# Designing a nanobody against a DUF4240 protein

The target is a DUF4240 domain-containing protein from Bacillales.

Target sequence: MDKQTFWQLINQSRQQEEPEEWLLEVLSSKGEDAAVGFEYMVRSLMQKSYMSSLWGAAYVLMDGCSDDTFDYFRGWLIAQGEEVFNKVLQNHEYLAEYISEENLDEEGYPQNEELLTVGLDTLTVMRTGDIDWDDDVWAAMDDALQKLGLVESHRIELDWEEEDLPERFPRLWKRFGEDPLPLDLDEE

Starting nanobody, numbered sequentially like the target: QVQLVESGGGLVQAGDSLRLSCAASGLTSGMLVEGWFRQAPGREREFVASIFVKDGATYGTDSVKGRFAISRDNAKNTMYLQMNSLKPEDTAVYYCAALVYLGLGNWYRYWGQGTQVTVSS

Structure prediction before any mutation:
Amino acid sequence: MDKQTFWQLINQSRQQEEPEEWLLEVLSSKGEDAAVGFEYMVRSLMQKSYMSSLWGAAYVLMDGCSDDTFDYFRGWLIAQGEEVFNKVLQNHEYLAEYISEENLDEEGYPQNEELLTVGLDTLTVMRTGDIDWDDDVWAAMDDALQKLGLVESHRIELDWEEEDLPERFPRLWKRFGEDPLPLDLDEE
Amino acid sequence: QVQLVESGGGLVQAGDSLRLSCAASGLTSGMLVEGWFRQAPGREREFVASIFVKDGATYGTDSVKGRFAISRDNAKNTMYLQMNSLKPEDTAVYYCAALVYLGLGNWYRYWGQGTQVTVSS
């Protein structure tokens, strides 16, 4: 699956009531190679966005950001589409302008775990008729991704301390530093 | 809230054919995939074949490829399993199942009651 096809699928999915379910249906109709190709693209973009500075930006947004939360944040970022993904990677402070109720999850977070599982879920449903984890399907996906040349990412060391973030991200800090996500209008 | 009712099982000889049916009723609008599973005595339930409700794409386990064909009549909300060249090892209770997406990452599996298929040598 090439980059243009991937981002077209993401853009189309944003118009659906259930984007990730819709993606599963579309990928299954295209076949197993499409499910693998989608997983490869997601994994590649997850690696591309695996940056200490972006982690710091996410930390400001949510008043903390674990390894798992940073994964879900990057899943959300991919789900916003190519333009937003690239703009945020080039200038993390664009998030201070971009984030609104319309682009957050139902709990008010910029997190999307479901997108991270679409490729594997599709292959699992195609091979087993079920959505539940299957070791053989996971091994087959892992093998296919290695054959496509996917390289394992290494854990990064953070190049910032928490006290540095207000000066490093002044626009994010102005909006979120004392009022972090989630957006909860009733609880302020 | 989905009901599934299987029919068409029975006793046949090796080499014979059977056609199983699964009629779906209730709140079926969220059904993504329908499938057949089987459970032989003393074995775990295993996947046989599936069909995607909207586009009709089909998948099947290797042990039945070329012998079994799954199809769906969307107007009747009924799925079929055409079983050809039956072998004694195909003897099992056959279950239909539906995978339904409920939103927000939630999936639910509905099961029929099962129909017995027995293949004598």

Every structure and binding outcome here comes from computation, and none from experiment.

## CDR2 and the surface around target S28

What does Y59W do to the starting nanobody? It is predicted to bind worse. In CDR2, Y59 hydrogen-bonds to the backbone of target S28 and rests against target M126. Tryptophan is bulkier and lacks the hydroxyl, which may spoil that arrangement, but the mutant cannot be placed reliably on the target, so its contacts are unknown.

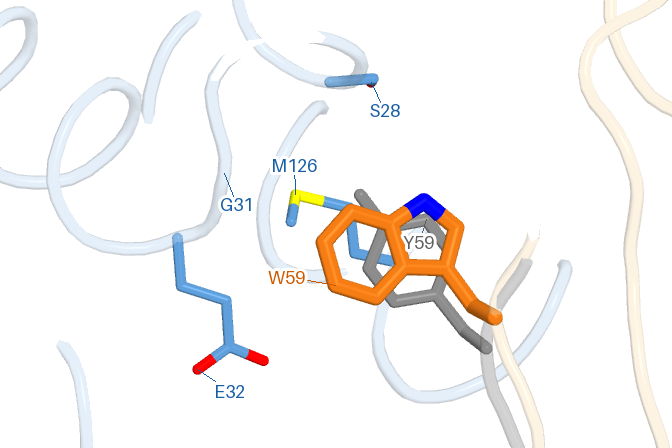
Y59W near target S28 and M126, with the old side chain in gray, the new one in orange and target residues in blue. Here and below, any dashes link polar atoms that lie close in one sampled model; the description keeps to bonds found in a majority of the models.

How does the smaller Y59L compare with the start? It also ranks lower, again without a trustworthy binding geometry. Leucine is hydrophobic but has no side-chain group to bond with the target's S28 backbone. Both replacements give up tyrosine's hydroxyl-bearing ring, suggesting that its shape and polar tip matter here.

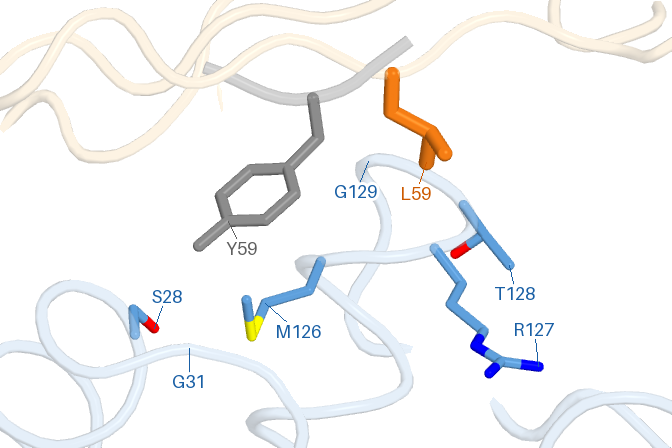
Y59L with target S28, G31 and M126 to G129.

What about F52V, also in CDR2? The predicted effect is negative. F52 spans target L24, S28, V125 and M126, linking two helical stretches. Valine is probably too short to cover that largely hydrophobic patch, although the mutant's placement is too uncertain to confirm it.

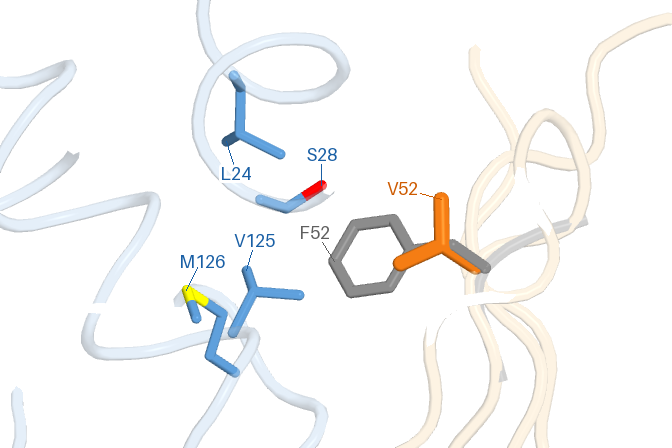
F52V, laid onto the earlier design's pose, with target L24, S28, V125 and M126.

## CDR3 and CDR2 along the E21 to S29 helix

What happens when W107F shrinks an aromatic ring in CDR3? The mutation is expected to hurt. W107 lies against target L24 and I131, and phenylalanine may be too small to reach both. With no dependable model of this complex, that remains a guess. The starting design is still the incumbent, the best so far.

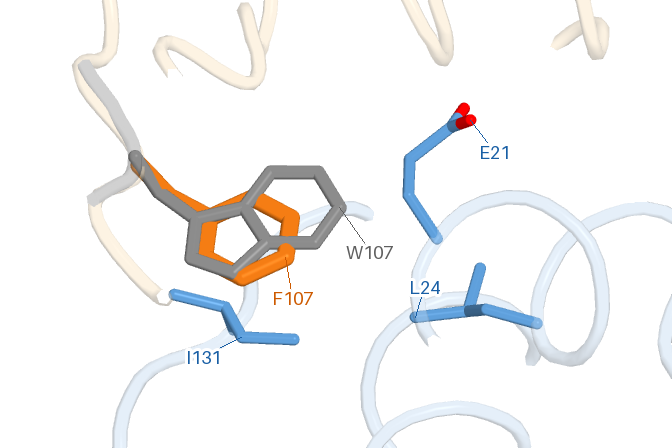
W107F with target E21, L24 and I131.

How does D55F fare in CDR2? It is predicted to bind far more tightly. D55 only grazes target E25 and S29, whereas F55 settles against E25, V26 and S29. The mutation removes a negative charge beside a glutamate and lays a broad nonpolar ring on the helix, and either could contribute. This mutant becomes the incumbent.

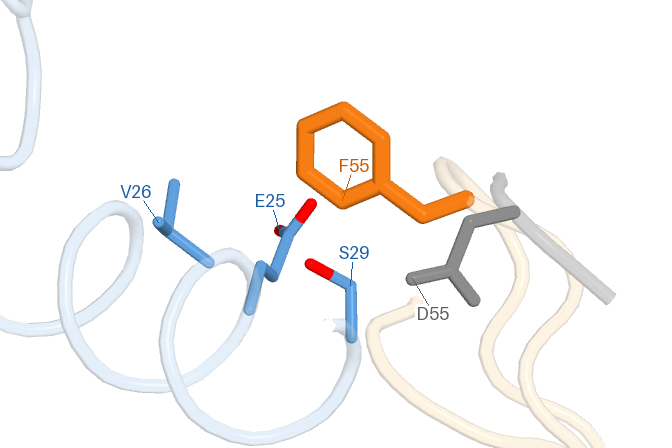
D55F with target E25, V26 and S29.

## CDR3 beside target E106 and E114

With F55 in place, what does G105K do? The mutant ranks lower. G105 hydrogen-bonds to target E114 through its backbone, while K105 leans on E114 and forms a salt bridge with it. Nearby, the nanobody's L99 gains contact with target D130, but its Y101 loses a hydrogen bond to E114 and its W107 leaves target L24. The new charge pair apparently fails to repay the disturbance to the loop.

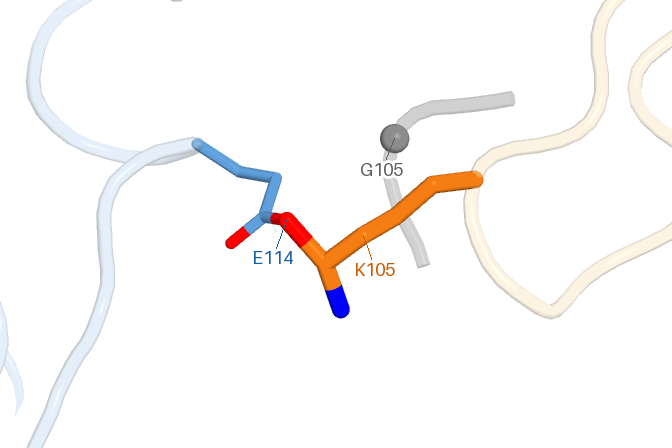
G105K with target E114.

And the shorter, uncharged G105T? Its predicted effect is strongly negative. T105 touches target E114, but the backbone hydrogen bond is gone and no salt bridge replaces it. Together, these mutants suggest that the loop needs glycine's small size or backbone freedom here.

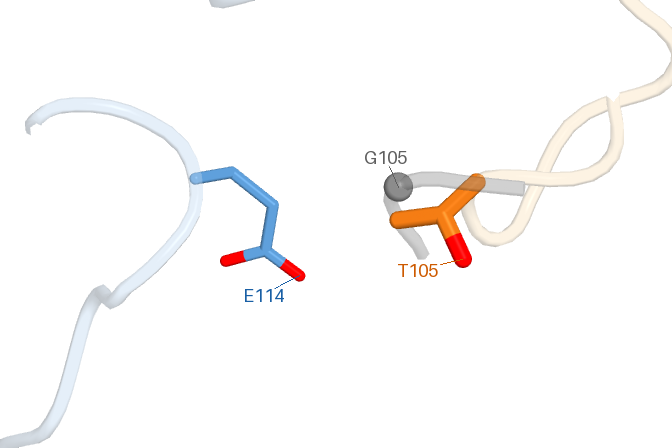
G105T with target E114.

What does L104K do, one position earlier? It is expected to help. L104 rests against target E106, a poor chemical match between a hydrocarbon and a charged residue. K104 forms a salt bridge with that glutamate, and unlike at 105, the lysine arrives without disrupting other contacts. The incumbent now carries D55F and L104K.

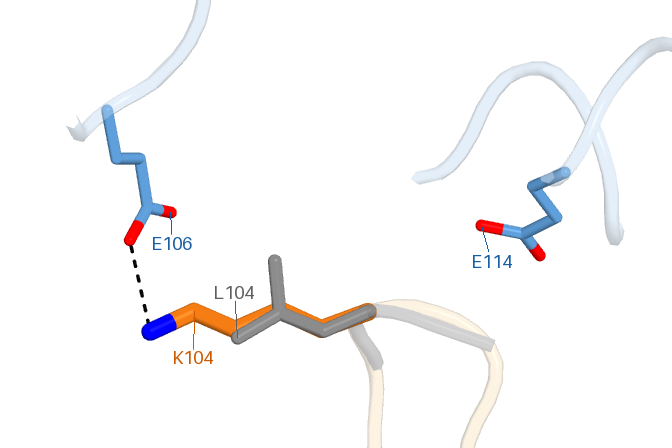
L104K with target E106 and E114.

## Around target V125 and the neighboring acidic residues

How does F52I compare with this incumbent? It is predicted to bind much more weakly. Here F52 contacts target S28 and V125, and isoleucine keeps only S28. The nanobody's A57 picks up target S29, but its L99 loses V125 and its Y101 no longer lies against target E114. A branched side chain seems a poor substitute for the flat ring, with effects reaching into CDR3.

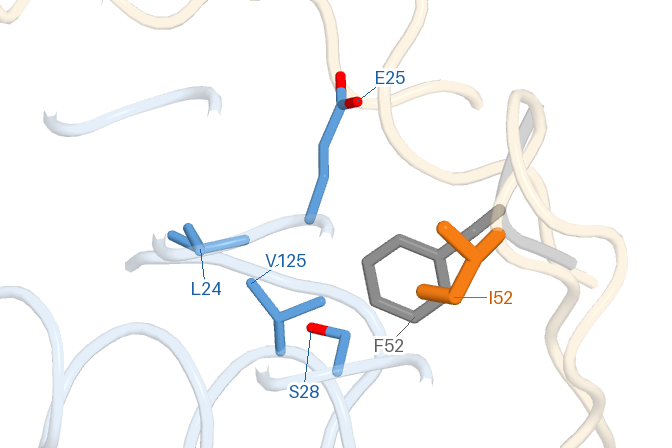
F52I with target L24, E25, S28 and V125.

What comes of enlarging a CDR3 residue with L99W? The mutant ranks far lower. L99 sits against the hydrophobic target residues V125 and I131. Tryptophan keeps I131 but trades V125 for D130 and D132, hydrogen-bonding to D130. The nanobody's Y101, W107 and R109 also lose packing against target E114, L24 and D130, respectively. The large ring probably pushes the loop out of its fit.

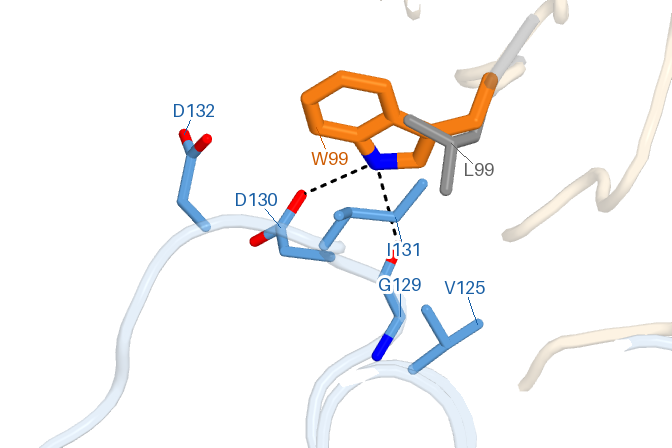
L99W with target V125 and G129 to D132.

What about Y101N, further along CDR3? Predicted binding is about the same. Y101 touches target E18, E21 and E114 and hydrogen-bonds to E114, while the shorter asparagine contacts and bonds to E21 alone.

The rest of the loop adjusts: the backbone of K104 bonds to target E18, W107 shifts from target L24 to E21, L99 loses target V125, and G105 loses its bond to E114. Gains and losses appear to cancel, and the incumbent keeps Y101.

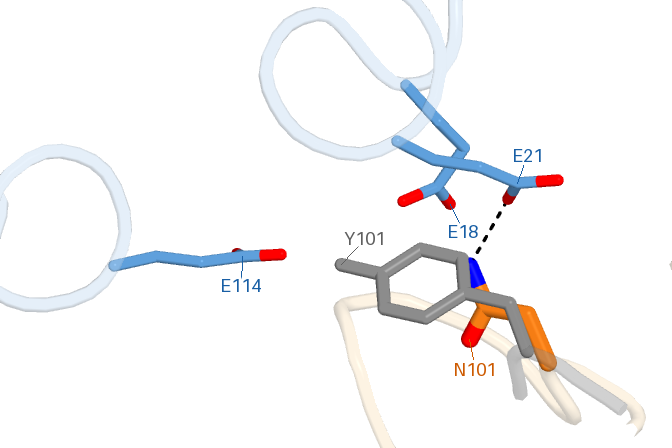
Y101N with target E18, E21 and E114.

How does the flexible side chain of F52M fare? It is expected to hurt, though less than isoleucine. Methionine retains target S28 and V125, and the nanobody's Y59 gains target R127. However, Y59 loses its bond to the S28 backbone, L99 loses V125, and framework residue F37 loses target G129. Reaching the same partners may not be enough if the rigid ring also holds its neighbors in position.

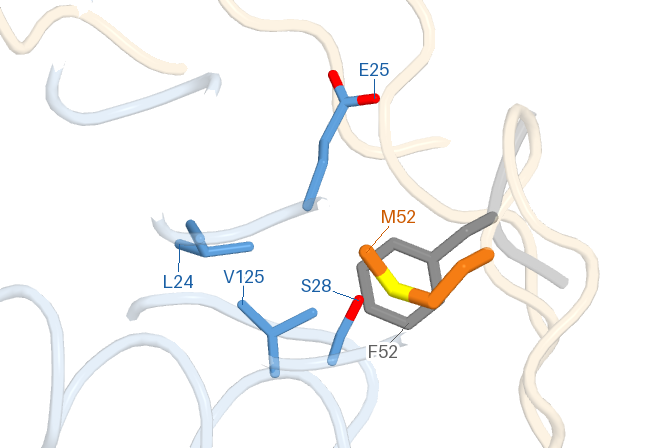
F52M with target L24, E25, S28 and V125.

What follows from reversing a CDR2 charge with K54E? The mutant is predicted to bind worse. K54 lies along target E25, and the mutation puts another negative charge close to that glutamate. Repulsion is the likely cost, consistent with the gain from replacing the neighboring D55.

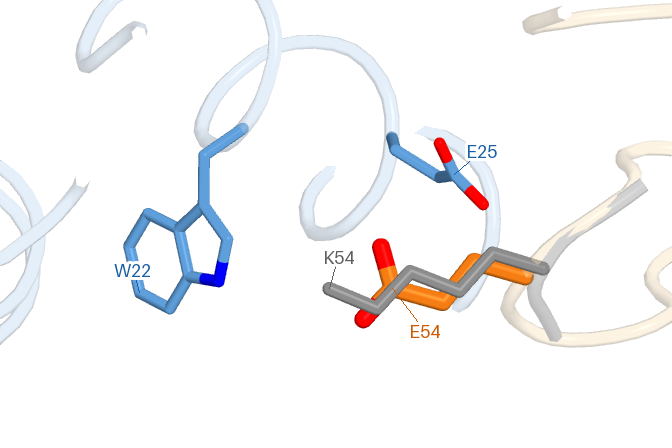
K54E with target W22 and E25.

What does the more conservative L99M do? Its predicted effect is negative, but milder than that of tryptophan. Methionine keeps target I131 and, like tryptophan, exchanges V125 for D130. Leucine's compact, branched shape seems better suited to this hydrophobic spot than either replacement.

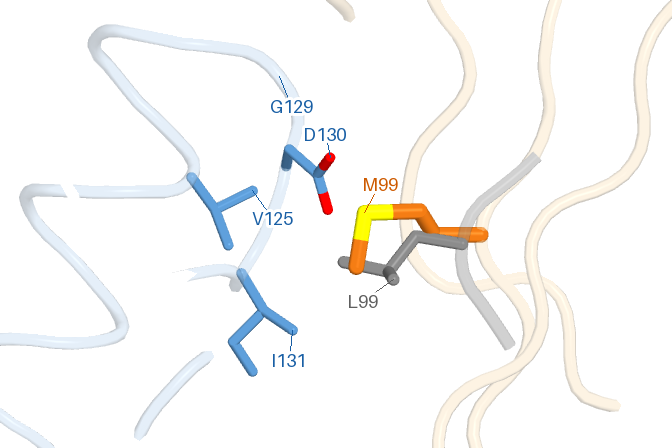
L99M with target V125, G129, D130 and I131.

How does adding a positive charge with Y101R turn out? The mutant ranks about level with the incumbent. Arginine forms salt bridges with target E18, E21 and E114. Meanwhile, the nanobody's K104 loses its bridge to target E106, G105 its bond to E114, and L99 its contact with target V125. As with asparagine, new polar contacts seem to be offset elsewhere in the loop, so Y101 stays.

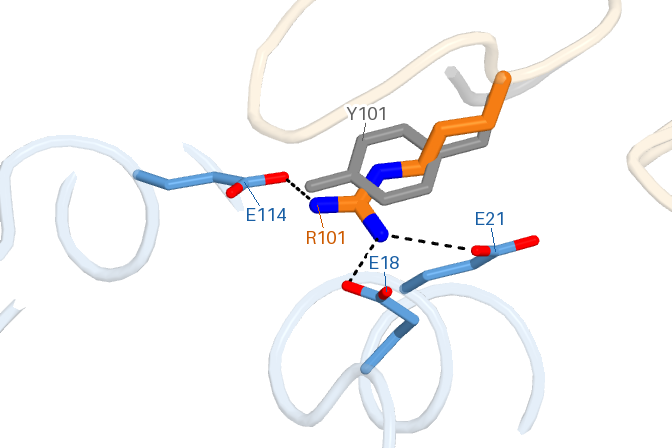
Y101R with target E18, E21 and E114.

## CDR1, CDR2 and CDR3 along target V125 to D130

What does V33T do in CDR1? It is predicted to bind better. V33 sits against target V125, which the similarly sized but more polar threonine only brushes. These contacts do not explain the gain. V33T joins D55F and L104K in the incumbent.

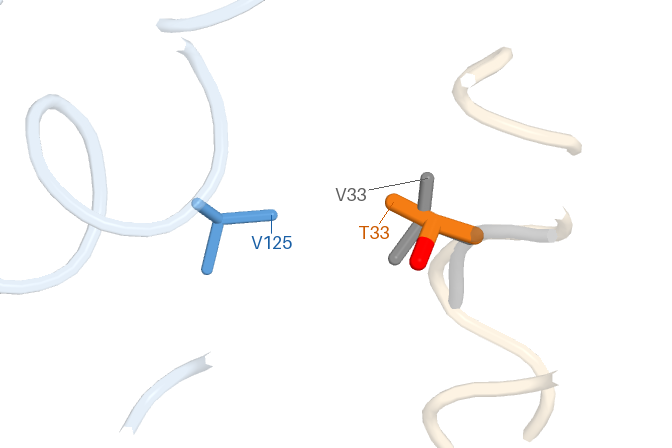
V33T with target V125.

What about threonine in CDR2, with F52T? This mutant ranks far below the new incumbent. F52 covers target S28, V125 and M126, whereas T52 makes only glancing contact with S28. The nanobody's A57 gains target S29, evidently too little to compensate. Like valine, isoleucine and methionine, threonine lacks the broad aromatic face that this site appears to need.

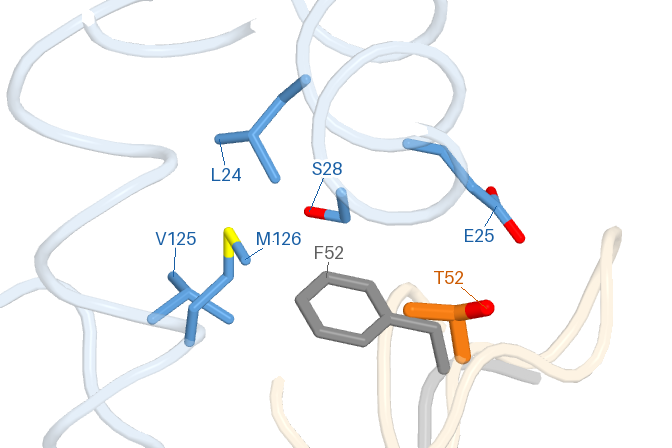
F52T with target L24, E25, S28, V125 and M126.

What happens when R109Q removes a charge from CDR3? Predicted binding is essentially unchanged. R109 hydrogen-bonds to the backbone of target G129, lies against target D130 and forms a salt bridge with it. Glutamine preserves everything but the bridge, and the nanobody's W107 gains contact with target E21. The charge seems dispensable when the other contacts survive, and the incumbent retains R109.

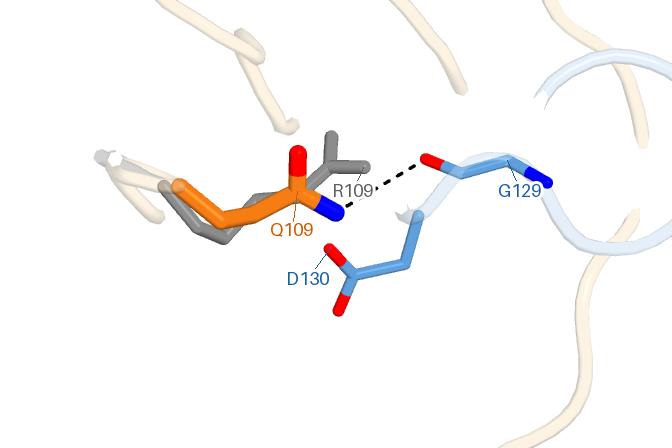
R109Q with target G129 and D130.

## What this target wants from a binder

The best design overall carries V33T, D55F and L104K. It is predicted to bind far better than the starting nanobody, and its interface is modelled with confidence.

Final sequence: QVQLVESGGGLVQAGDSLRLSCAASGLTSGMLTEGWFRQAPGREREFVASIFVKFGATYGTDSVKGRFAISRDNAKNTMYLQMNSLKPEDTAVYYCAALVYLGKGNWYRYWGQGTQVTVSS

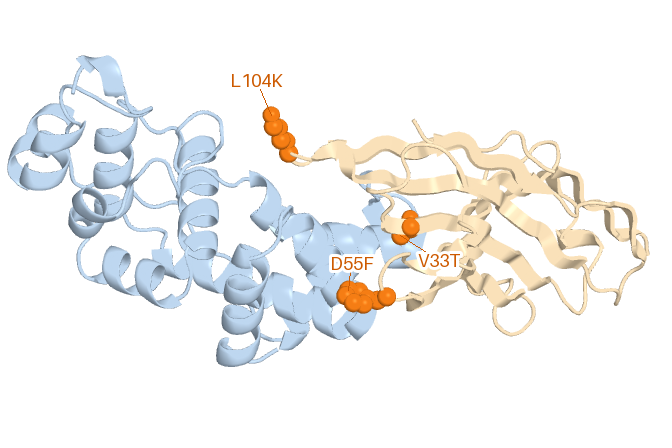
The final complex, with the target in pale blue, the nanobody in pale orange and side chains that differ from the start as orange spheres.

The predictions favor closely fitting aromatic and hydrophobic side chains across the target's helical surface. The nanobody's F52 covers target S28, V125 and M126, and its F55 covers E25, V26 and S29. Y59 adds a hydrogen bond to the target's S28 backbone. In CDR3, L99 fits against target V125 and I131, and W107 against L24 and I131. The nanobody's L32 also meets target L24 and E25, and its framework residues F37 and F47 lie along the R127 to G129 stretch, though these positions are untested.

On the target's acidic patches, the predictions favor lysine at nanobody position 104, facing E106, and lysine over glutamate at 54, facing E25. Position 101 tolerates tyrosine, asparagine or arginine, and 109 tolerates arginine or glutamine. Threonine is preferred to valine at 33, for reasons the contacts leave open.

The computed results argue against acidic residues near target E25, nonaromatic replacements for F52, swapping out Y59, shrinking W107, lengthening or enlarging L99, and adding a side chain at G105. A new salt bridge is expected to help here only when the surrounding contacts stay intact.